Researcher: The target is a glutathione S-transferase family protein from Dasania: MAKICLYHYPGACSQVTMVALEIIGLEYDDCVIDIFSGAQKSPEYLKVNPRAKVPALLVNEDLLTENSAMIMYLHSIYPGAKLLPVINSELERARINADLQWCSGTVHPAVRMLRAPQRFSLSEPSGVYNKGVEYVRLILAELNMRLVANSWWYGDVYSMVDVYLHWCYGMALEAGFSLADYPAILRHAERVKLLPGYQRALAREQQAASKAGLELVD

The starting minibinder is: MKFRIKWIRYTYFGDLLIAYFEVIDAKGRKYRRFITFPRKDAKNADKKVREQAKEFLLFRRLL

Computed backbone of the complex, before any changes:
């Protein structure tokens, strides 16, 4: 059995991979990296992940980064957990990967423009913020339309695409973007919150925060 | 819905206003958060922080 360690910060995007691990029911270690104190840039953590980010997933001694890559990896090793739809062809694999890459390469960065525009521009970060509002509005309008017709991204059965999207639009809300115009997204959020794997991940994050001496974190 | 904001600290970064704050929910749990908005929107910053704290707690079912 591979030894699994997830480096994470409660409430950060590392939550997405933690939900995947909880859906699988894997035994794993979790290591909190306090990104508010800058611990992700410490010499100790840079030996683990030189990109100075969470999540980082150690499989024995091998580092894997990026939520989308972790999800694809975990699905291929644990297909019975149904993190993603059953893949019956290479075109289906590519289409599912495209949806995960949309989460990681389009949706997540647009939300980051709202949350931390100063990471993109020193001189005019409000321009980045305003562009983020434009992108997020378009993305959420598309998502809301899809969720009018479907309970989940792929139809009647949830996947990790739903979990990643939920984290993204939740972070947009927390960054000041109202979800009031997107009622199907709000209903989707209620469905995600009922998933037992999601609930276990939240409980695990709370335990990790308490053990690390952190105040209740977001 | 009952919550309170224990403190707010404002900081500027270029043409942004960044509000750091601590929310205490009805069960006494503490959440340290920040939100960012254009500096031109600063006149209503306290109100915006309160509104976002409420939306945060509602979204997470912490009320």
């Amino acid at each position: 059995m591979a030894k699994i360690c997830l480096y994470h910060y409660p409430g950060a995007c590392s939550q997405v991979t933690m939900v995947a691990l909880e859906i699988i029911g894997l035994e794993y270690d979790d290591c909190v990296i306090d990104i508010f104190s800058g611990a992700q840039k410490s010499p100790e953590y840079l030996k683990v992940n030189p990109r100075a980010k969470v999540p980082a997933l150690l499989v024995n001694e091998d580092l894997l980064t990026e939520n989308s890559a972790m999800i694809m990896y975990l699905h291929s090793i644990y297909p019975g957990a149904k993190l993603l739809p059953v893949i019956n062809s290479e075109l289906e694999r590519a289409r599912i990967n495209a949806d995960l890459q949309w989460c990681s390469g389009t949706v997540h960065p647009a939300v980051r423009m709202l949350r931390a525009p100063q990471r993109f521009s020193l001189s005019e970060p409000s321009g980045v913020y305003n562009k983020g509002v434009e992108y997020v509005r378009l993305i959420l309008a598309e998502l809301n339309m899809r969720l009018v017709a479907n309970s989940w991204w792929y139809g009647d059965v949830y996947s990790m695409v739903d979990v990643y999207l939920h984290w993204c639009y939740g972070m947009a809300l927390e960054a000041g973007f109202s979800l009031a115009d997107y009622p199907a997204i709000l209903r989707h959020a209620e469905r995600v919150k009922l998933l037992p794997g999601y609930q276990r991940a939240l409980a695990r994050e709370q335990q990790a925060a308490s053990k690390a001496g952190l105040e209740l974190v977001d | 819905m009952k919550f309170r904001i224990k403190w707010i600290r404002y900081t500027y970064f270029g043409d942004l206003l960044i509000a750091y704050f601590e929310v205490i929910d009805a069960k006494g749990r503490k959440y340290r958060r920040f939100i960012t908005f254009p500096r031109k929107d600063a006149k209503n910053a306290d109100k915006k922080v309160r509104e976002q704290a409420k939306e945060f707690l509602l979204f997470r079912r912490l009320l």

Modeller: Every structure and effect on binding here is a computed estimate, presumably reasonable but not measured.

Researcher: Is F56W, in the binder's helix, likely to hurt the interaction?

Modeller: No, it is predicted to help, and this variant becomes the baseline. Phe56 rests against target Glu174 and Asp218, whereas Trp56 keeps only Asp218. Binder Arg33 and Arg60 also lose salt bridges to target Asp218 and Glu174, respectively. The larger ring may cover the surface better, but the contacts don't explain the gain.

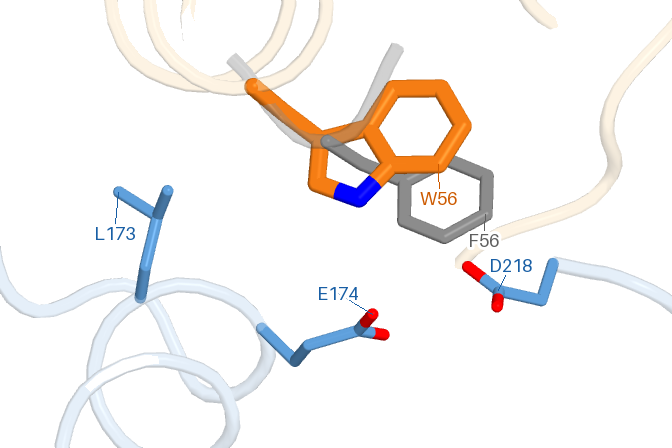
F56W, with the old side chain in gray, the new one in orange, and target Leu173, Glu174 and Asp218 in blue. Dashes in these pictures mark polar contacts in a single prediction; the description keeps to bonds found in a majority of the models.

Researcher: Weaker or stronger: the binder with E55Y, next door in the helix?

Modeller: Much weaker, by prediction. Glu55 lies against target Leu173 and Ser178, hydrogen bonding to Ser178 and the backbone of Leu179 and Ala180. Tyrosine only grazes that site and makes none of those bonds. A carboxylate suits exposed backbone NH groups, and a bulky neutral ring is probably a poor substitute.

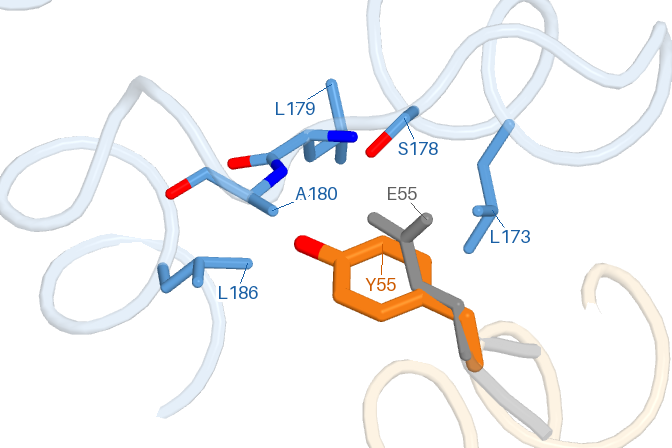
E55Y beside target Leu173, Ser178, Leu179 and Ala180.

Researcher: With E55V instead, is binding tightened or loosened?

Modeller: Greatly loosened, by the look of the prediction. Valine's side chain cannot form glutamate's hydrogen bonds to the target loop. That is a plausible cause, though this variant's placement is too uncertain to describe new contacts.

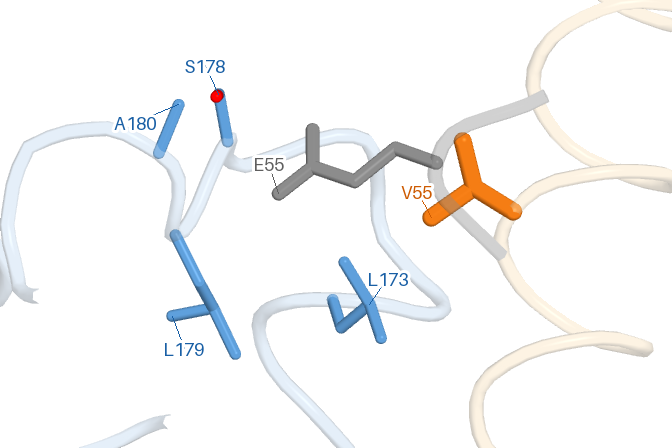
E55V with target Leu173, Ser178, Leu179 and Ala180.

Researcher: Is T36N, in the binder's third strand, likely to do harm?

Modeller: No, it is expected to help, and it joins F56W in the baseline. Thr36 hydrogen bonds through its backbone to target Tyr129. Asn36 keeps that bond, nestles against Tyr129 and adds hydrogen bonds to the backbone of target Leu114 and Arg115. Its amide apparently reaches groups that threonine's hydroxyl cannot.

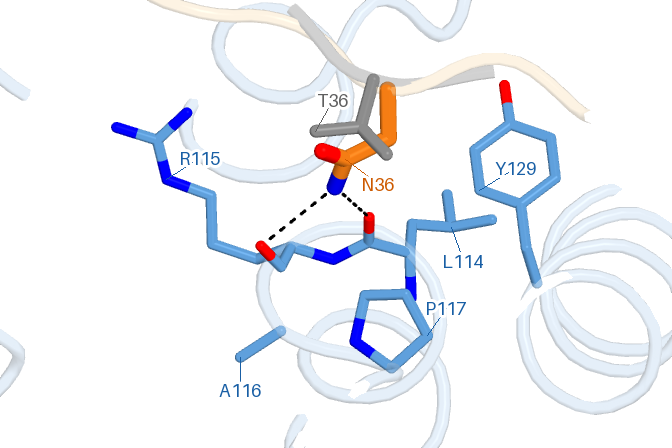
T36N among target Leu114, Arg115, Pro117 and Tyr129.

Researcher: Weaker or stronger: K30D and N36V in that strand, together with E55L?

Modeller: Far weaker in the prediction, with no reliable placement of the binder. Lys30 only brushed target Leu216, but Asn36 and Glu55 made side-chain hydrogen bonds that valine and leucine cannot supply. Those losses are likely causes, though no single swap can be blamed.

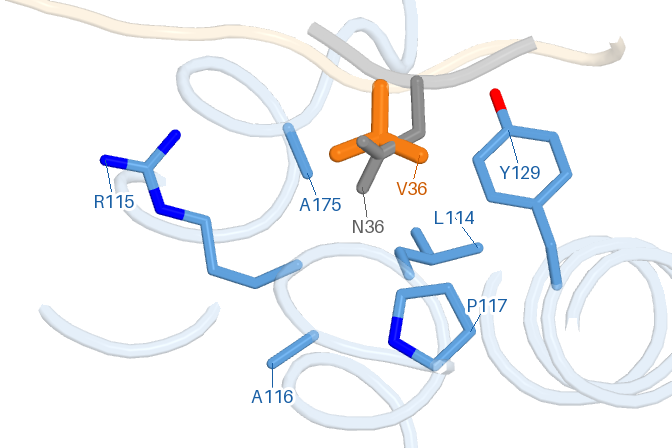
N36V with target Leu114, Arg115 and Tyr129.

Researcher: Does R32K, also in the third strand, tighten or loosen binding?

Modeller: Seemingly neither, as modelled, so the baseline keeps arginine. Lysine preserves the salt bridge to target Glu215 and also leans against that residue, leaving the chemistry much the same.

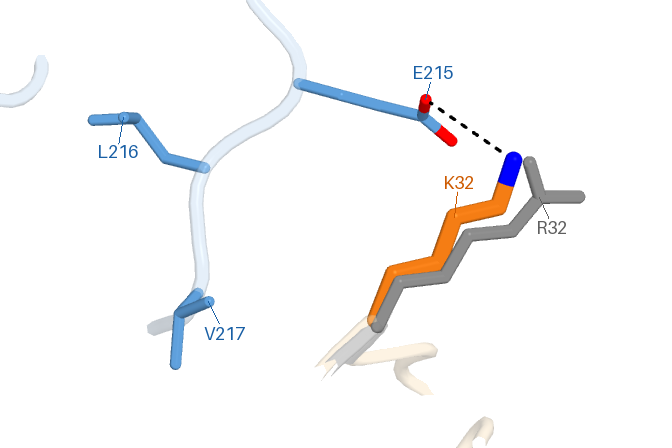
R32K near target Glu215, Leu216 and Val217.

Researcher: Would the conservative swap E55D hurt the interaction?

Modeller: Yes, it is predicted to hurt. Aspartate keeps the charge but is one carbon shorter. It scarcely reaches target Leu173 and Ser178, and the hydrogen bonds to Ser178, Leu179 and Ala180 disappear. This suggests the site needs glutamate's length, and that charge alone is insufficient.

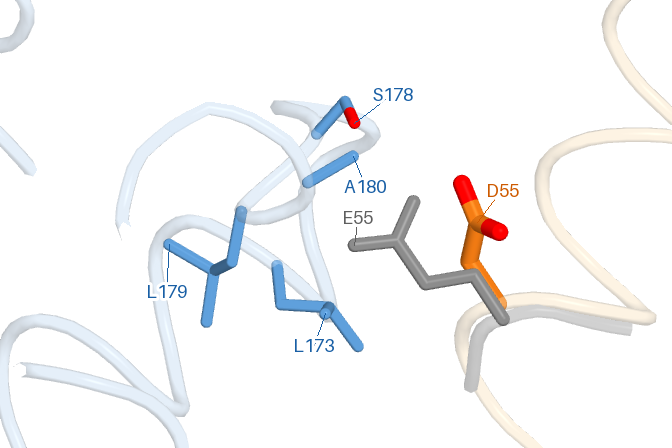
E55D beside target Leu173, Ser178, Leu179 and Ala180.

Researcher: Weaker or stronger: R32K and E55A combined with the loop swap P38K?

Modeller: Predicted binding is much weaker. Ala55 has no lasting hold on the loop that glutamate bonded to, and Lys32 here loses target Glu215. Lys38 trades proline's contact with target Tyr129 for a hydrogen bond to Asn130. Binder Ile35 also leaves target Ala175 and Gly176. Losing Glu55 fits the earlier setbacks, but its share isn't isolated.

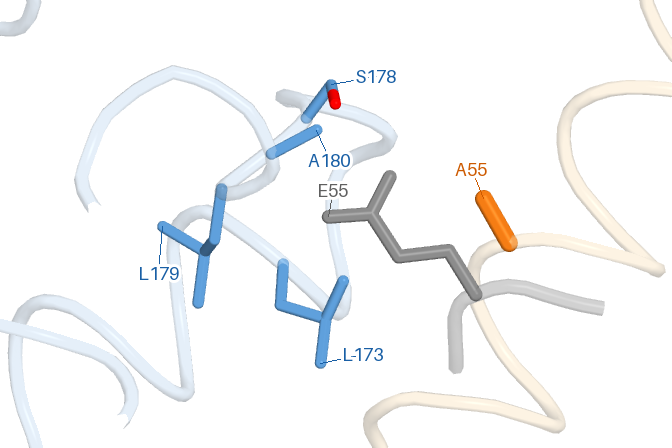
E55A with target Leu173, Ser178, Leu179 and Ala180.

Researcher: With F13V in the first strand, F34L in the third and E55K, is binding tightened or loosened?

Modeller: Loosened considerably, going by the prediction. Val13 keeps phenylalanine's contact with target Gln118 but loses Leu122. Leu34 retains the backbone hydrogen bond to target Arg115 without the ring's packing. Lys55 reverses the charge and finds no stable partner. Each could contribute.

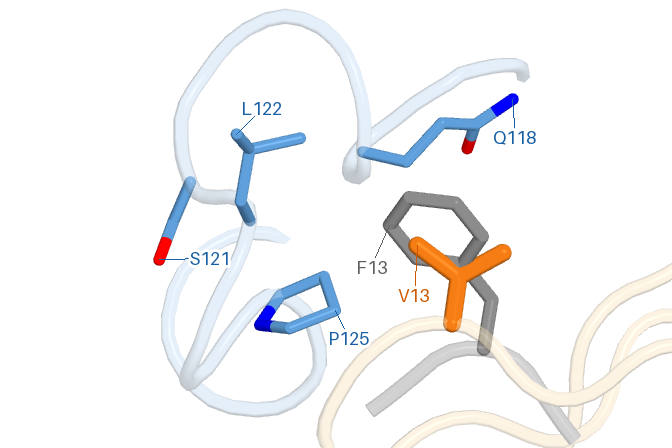
F13V near target Gln118, Leu122 and Pro125.

Researcher: Is R60K, in the helix, likely to hurt?

Modeller: No, the predicted interaction stays about the same, and the baseline is unchanged. Lysine keeps arginine's salt bridge to target Glu174 and touches Asp218, although binder Arg32 loses its bridge to target Glu215. Either positive side chain seems to suit this acidic patch.

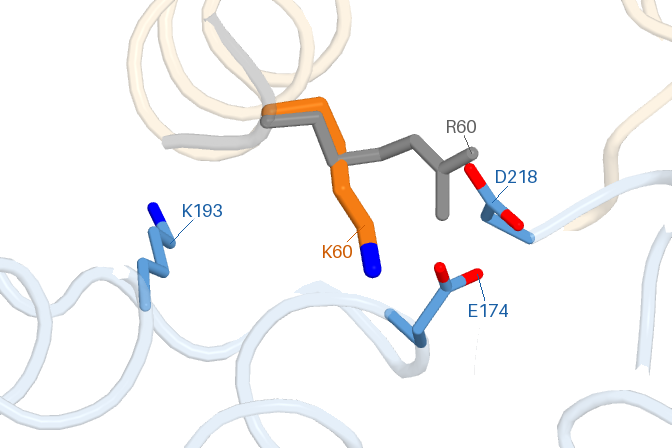
R60K with target Glu174, Lys193 and Asp218.

Researcher: Weaker or stronger: the binder with K30L?

Modeller: Neither, as computed, so Lys30 stays. Lysine skims target Leu216, and leucine just as lightly skims Asp218. The position is probably too peripheral for this swap to matter.

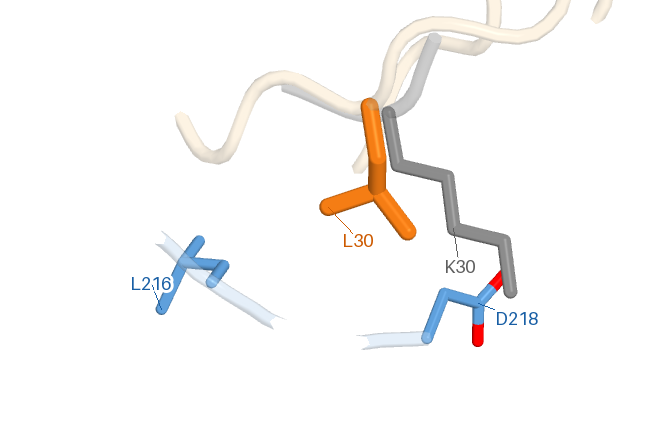
K30L near target Leu216 and Asp218.

Researcher: With F59N, in the helix, is binding tightened or loosened?

Modeller: Sharply loosened, according to the prediction. Phe59 sits among target Tyr169, Gly170, Leu173, Leu179, Ala189 and Lys193, with a backbone hydrogen bond to Lys193. Asparagine retains only Leu173. A small polar amide presumably leaves this largely hydrophobic pocket unfilled.

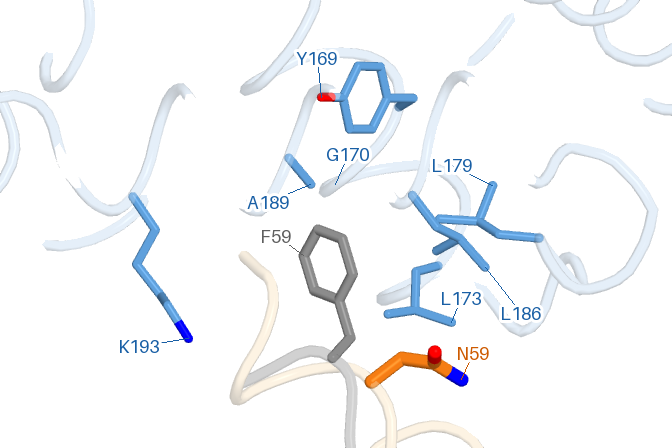
F59N among target Tyr169, Leu173, Leu179, Ala189 and Lys193.

Researcher: Is removing a charge with R32M likely to hurt?

Modeller: No, binding is expected to stay about the same, and the swap isn't carried forward. Methionine gives up the salt bridge to target Glu215 and makes no persistent contact. That bridge seems to add little, perhaps because water competes for both charges.

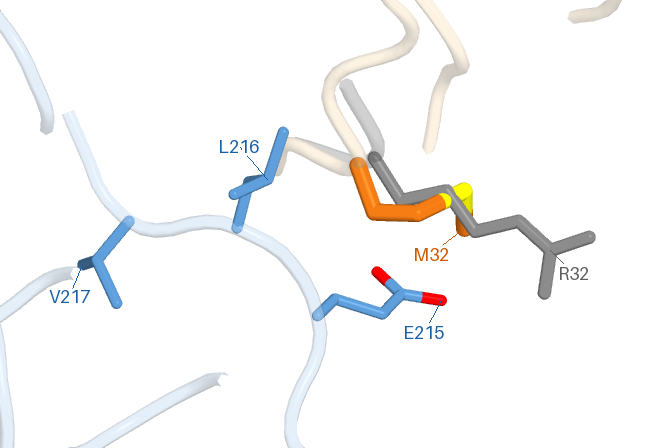
R32M near target Glu215, Leu216 and Val217.

Researcher: Weaker or stronger: F34W with the helix swaps K47R and Q52N?

Modeller: Stronger, by prediction, and all three enter the baseline. Trp34 keeps phenylalanine's packing and backbone bond with target Arg115, adds a hydrogen bond to that residue's backbone and reaches target Phe36. Binder position 47 has no stable contact before or after. Asn52 keeps glutamine's hydrogen bond to the backbone of target Leu173 but loses contact with Gly176. Tryptophan's larger ring and NH group offer a plausible explanation, though no variant separates the three swaps.

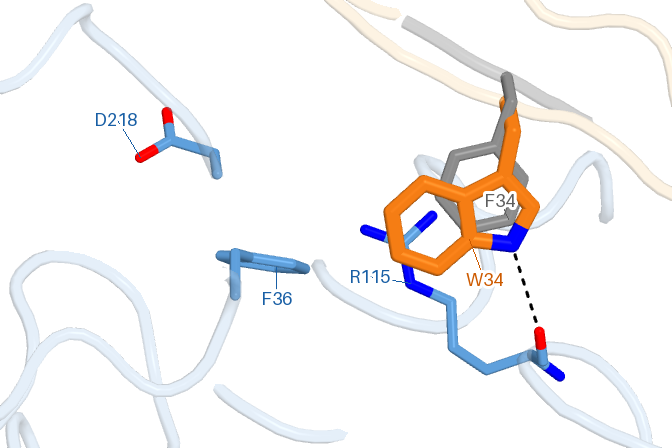
F34W beside target Phe36, Arg115 and Asp218.

Researcher: Does K43S, in a binder loop, tighten or loosen binding?

Modeller: Apparently neither, in the prediction, so Lys43 stays. Neither lysine nor serine engages the target consistently there.

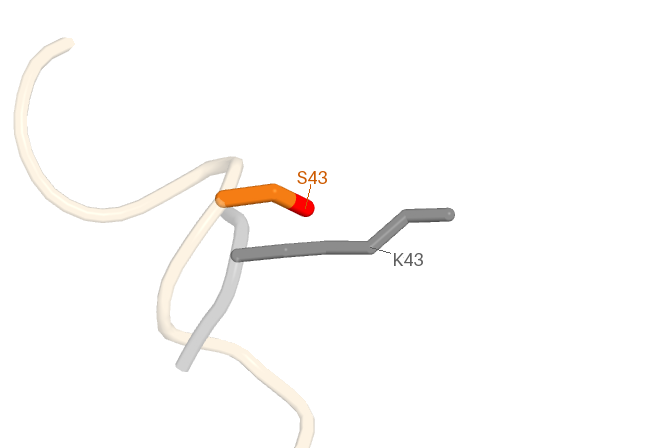
K43S, with no target residue close enough to be drawn.

Researcher: Which design comes out best overall?

Modeller: The one carrying F34W, T36N, K47R, Q52N and F56W. It is predicted to be far better than the start, with a confidently modelled interface: MKFRIKWIRYTYFGDLLIAYFEVIDAKGRKYRRWINFPRKDAKNADRKVRENAKEWLLFRRLL

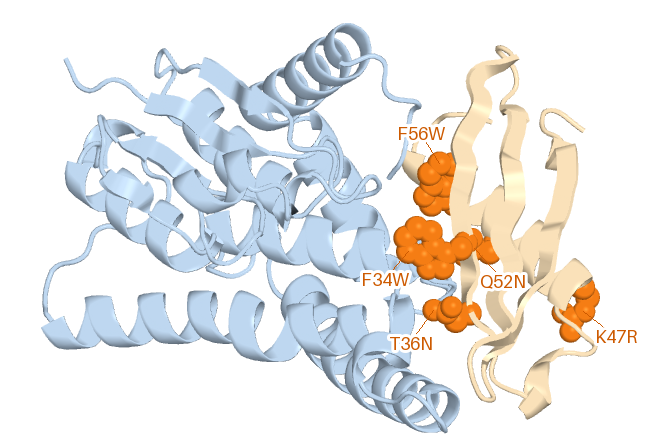
The whole final complex, with the target in pale blue, the binder in pale orange and side chains that differ from the start as orange spheres.

Researcher: What does this target want from a binder?

Modeller: The predictions favor two anchors on the binder's helix: glutamate at 55, long enough to hydrogen bond to the target loop around Ser178 and Leu179, and a large hydrophobic ring at 59, filling the pocket by target Tyr169 and Leu173. Tryptophan is preferred to phenylalanine at 56, for unclear reasons.

On the third strand, they favor asparagine at 36, bonding to the backbone of target Leu114 and Arg115. Tryptophan at 34 also looks useful, though its support comes from a combined variant. Binder position 60 accepts arginine or lysine, while 30, 32 and 43 tolerate the single swaps tried.

Above all, the predictions argue against shortening Glu55, replacing its carboxylate, or putting a small polar side chain in place of Phe59.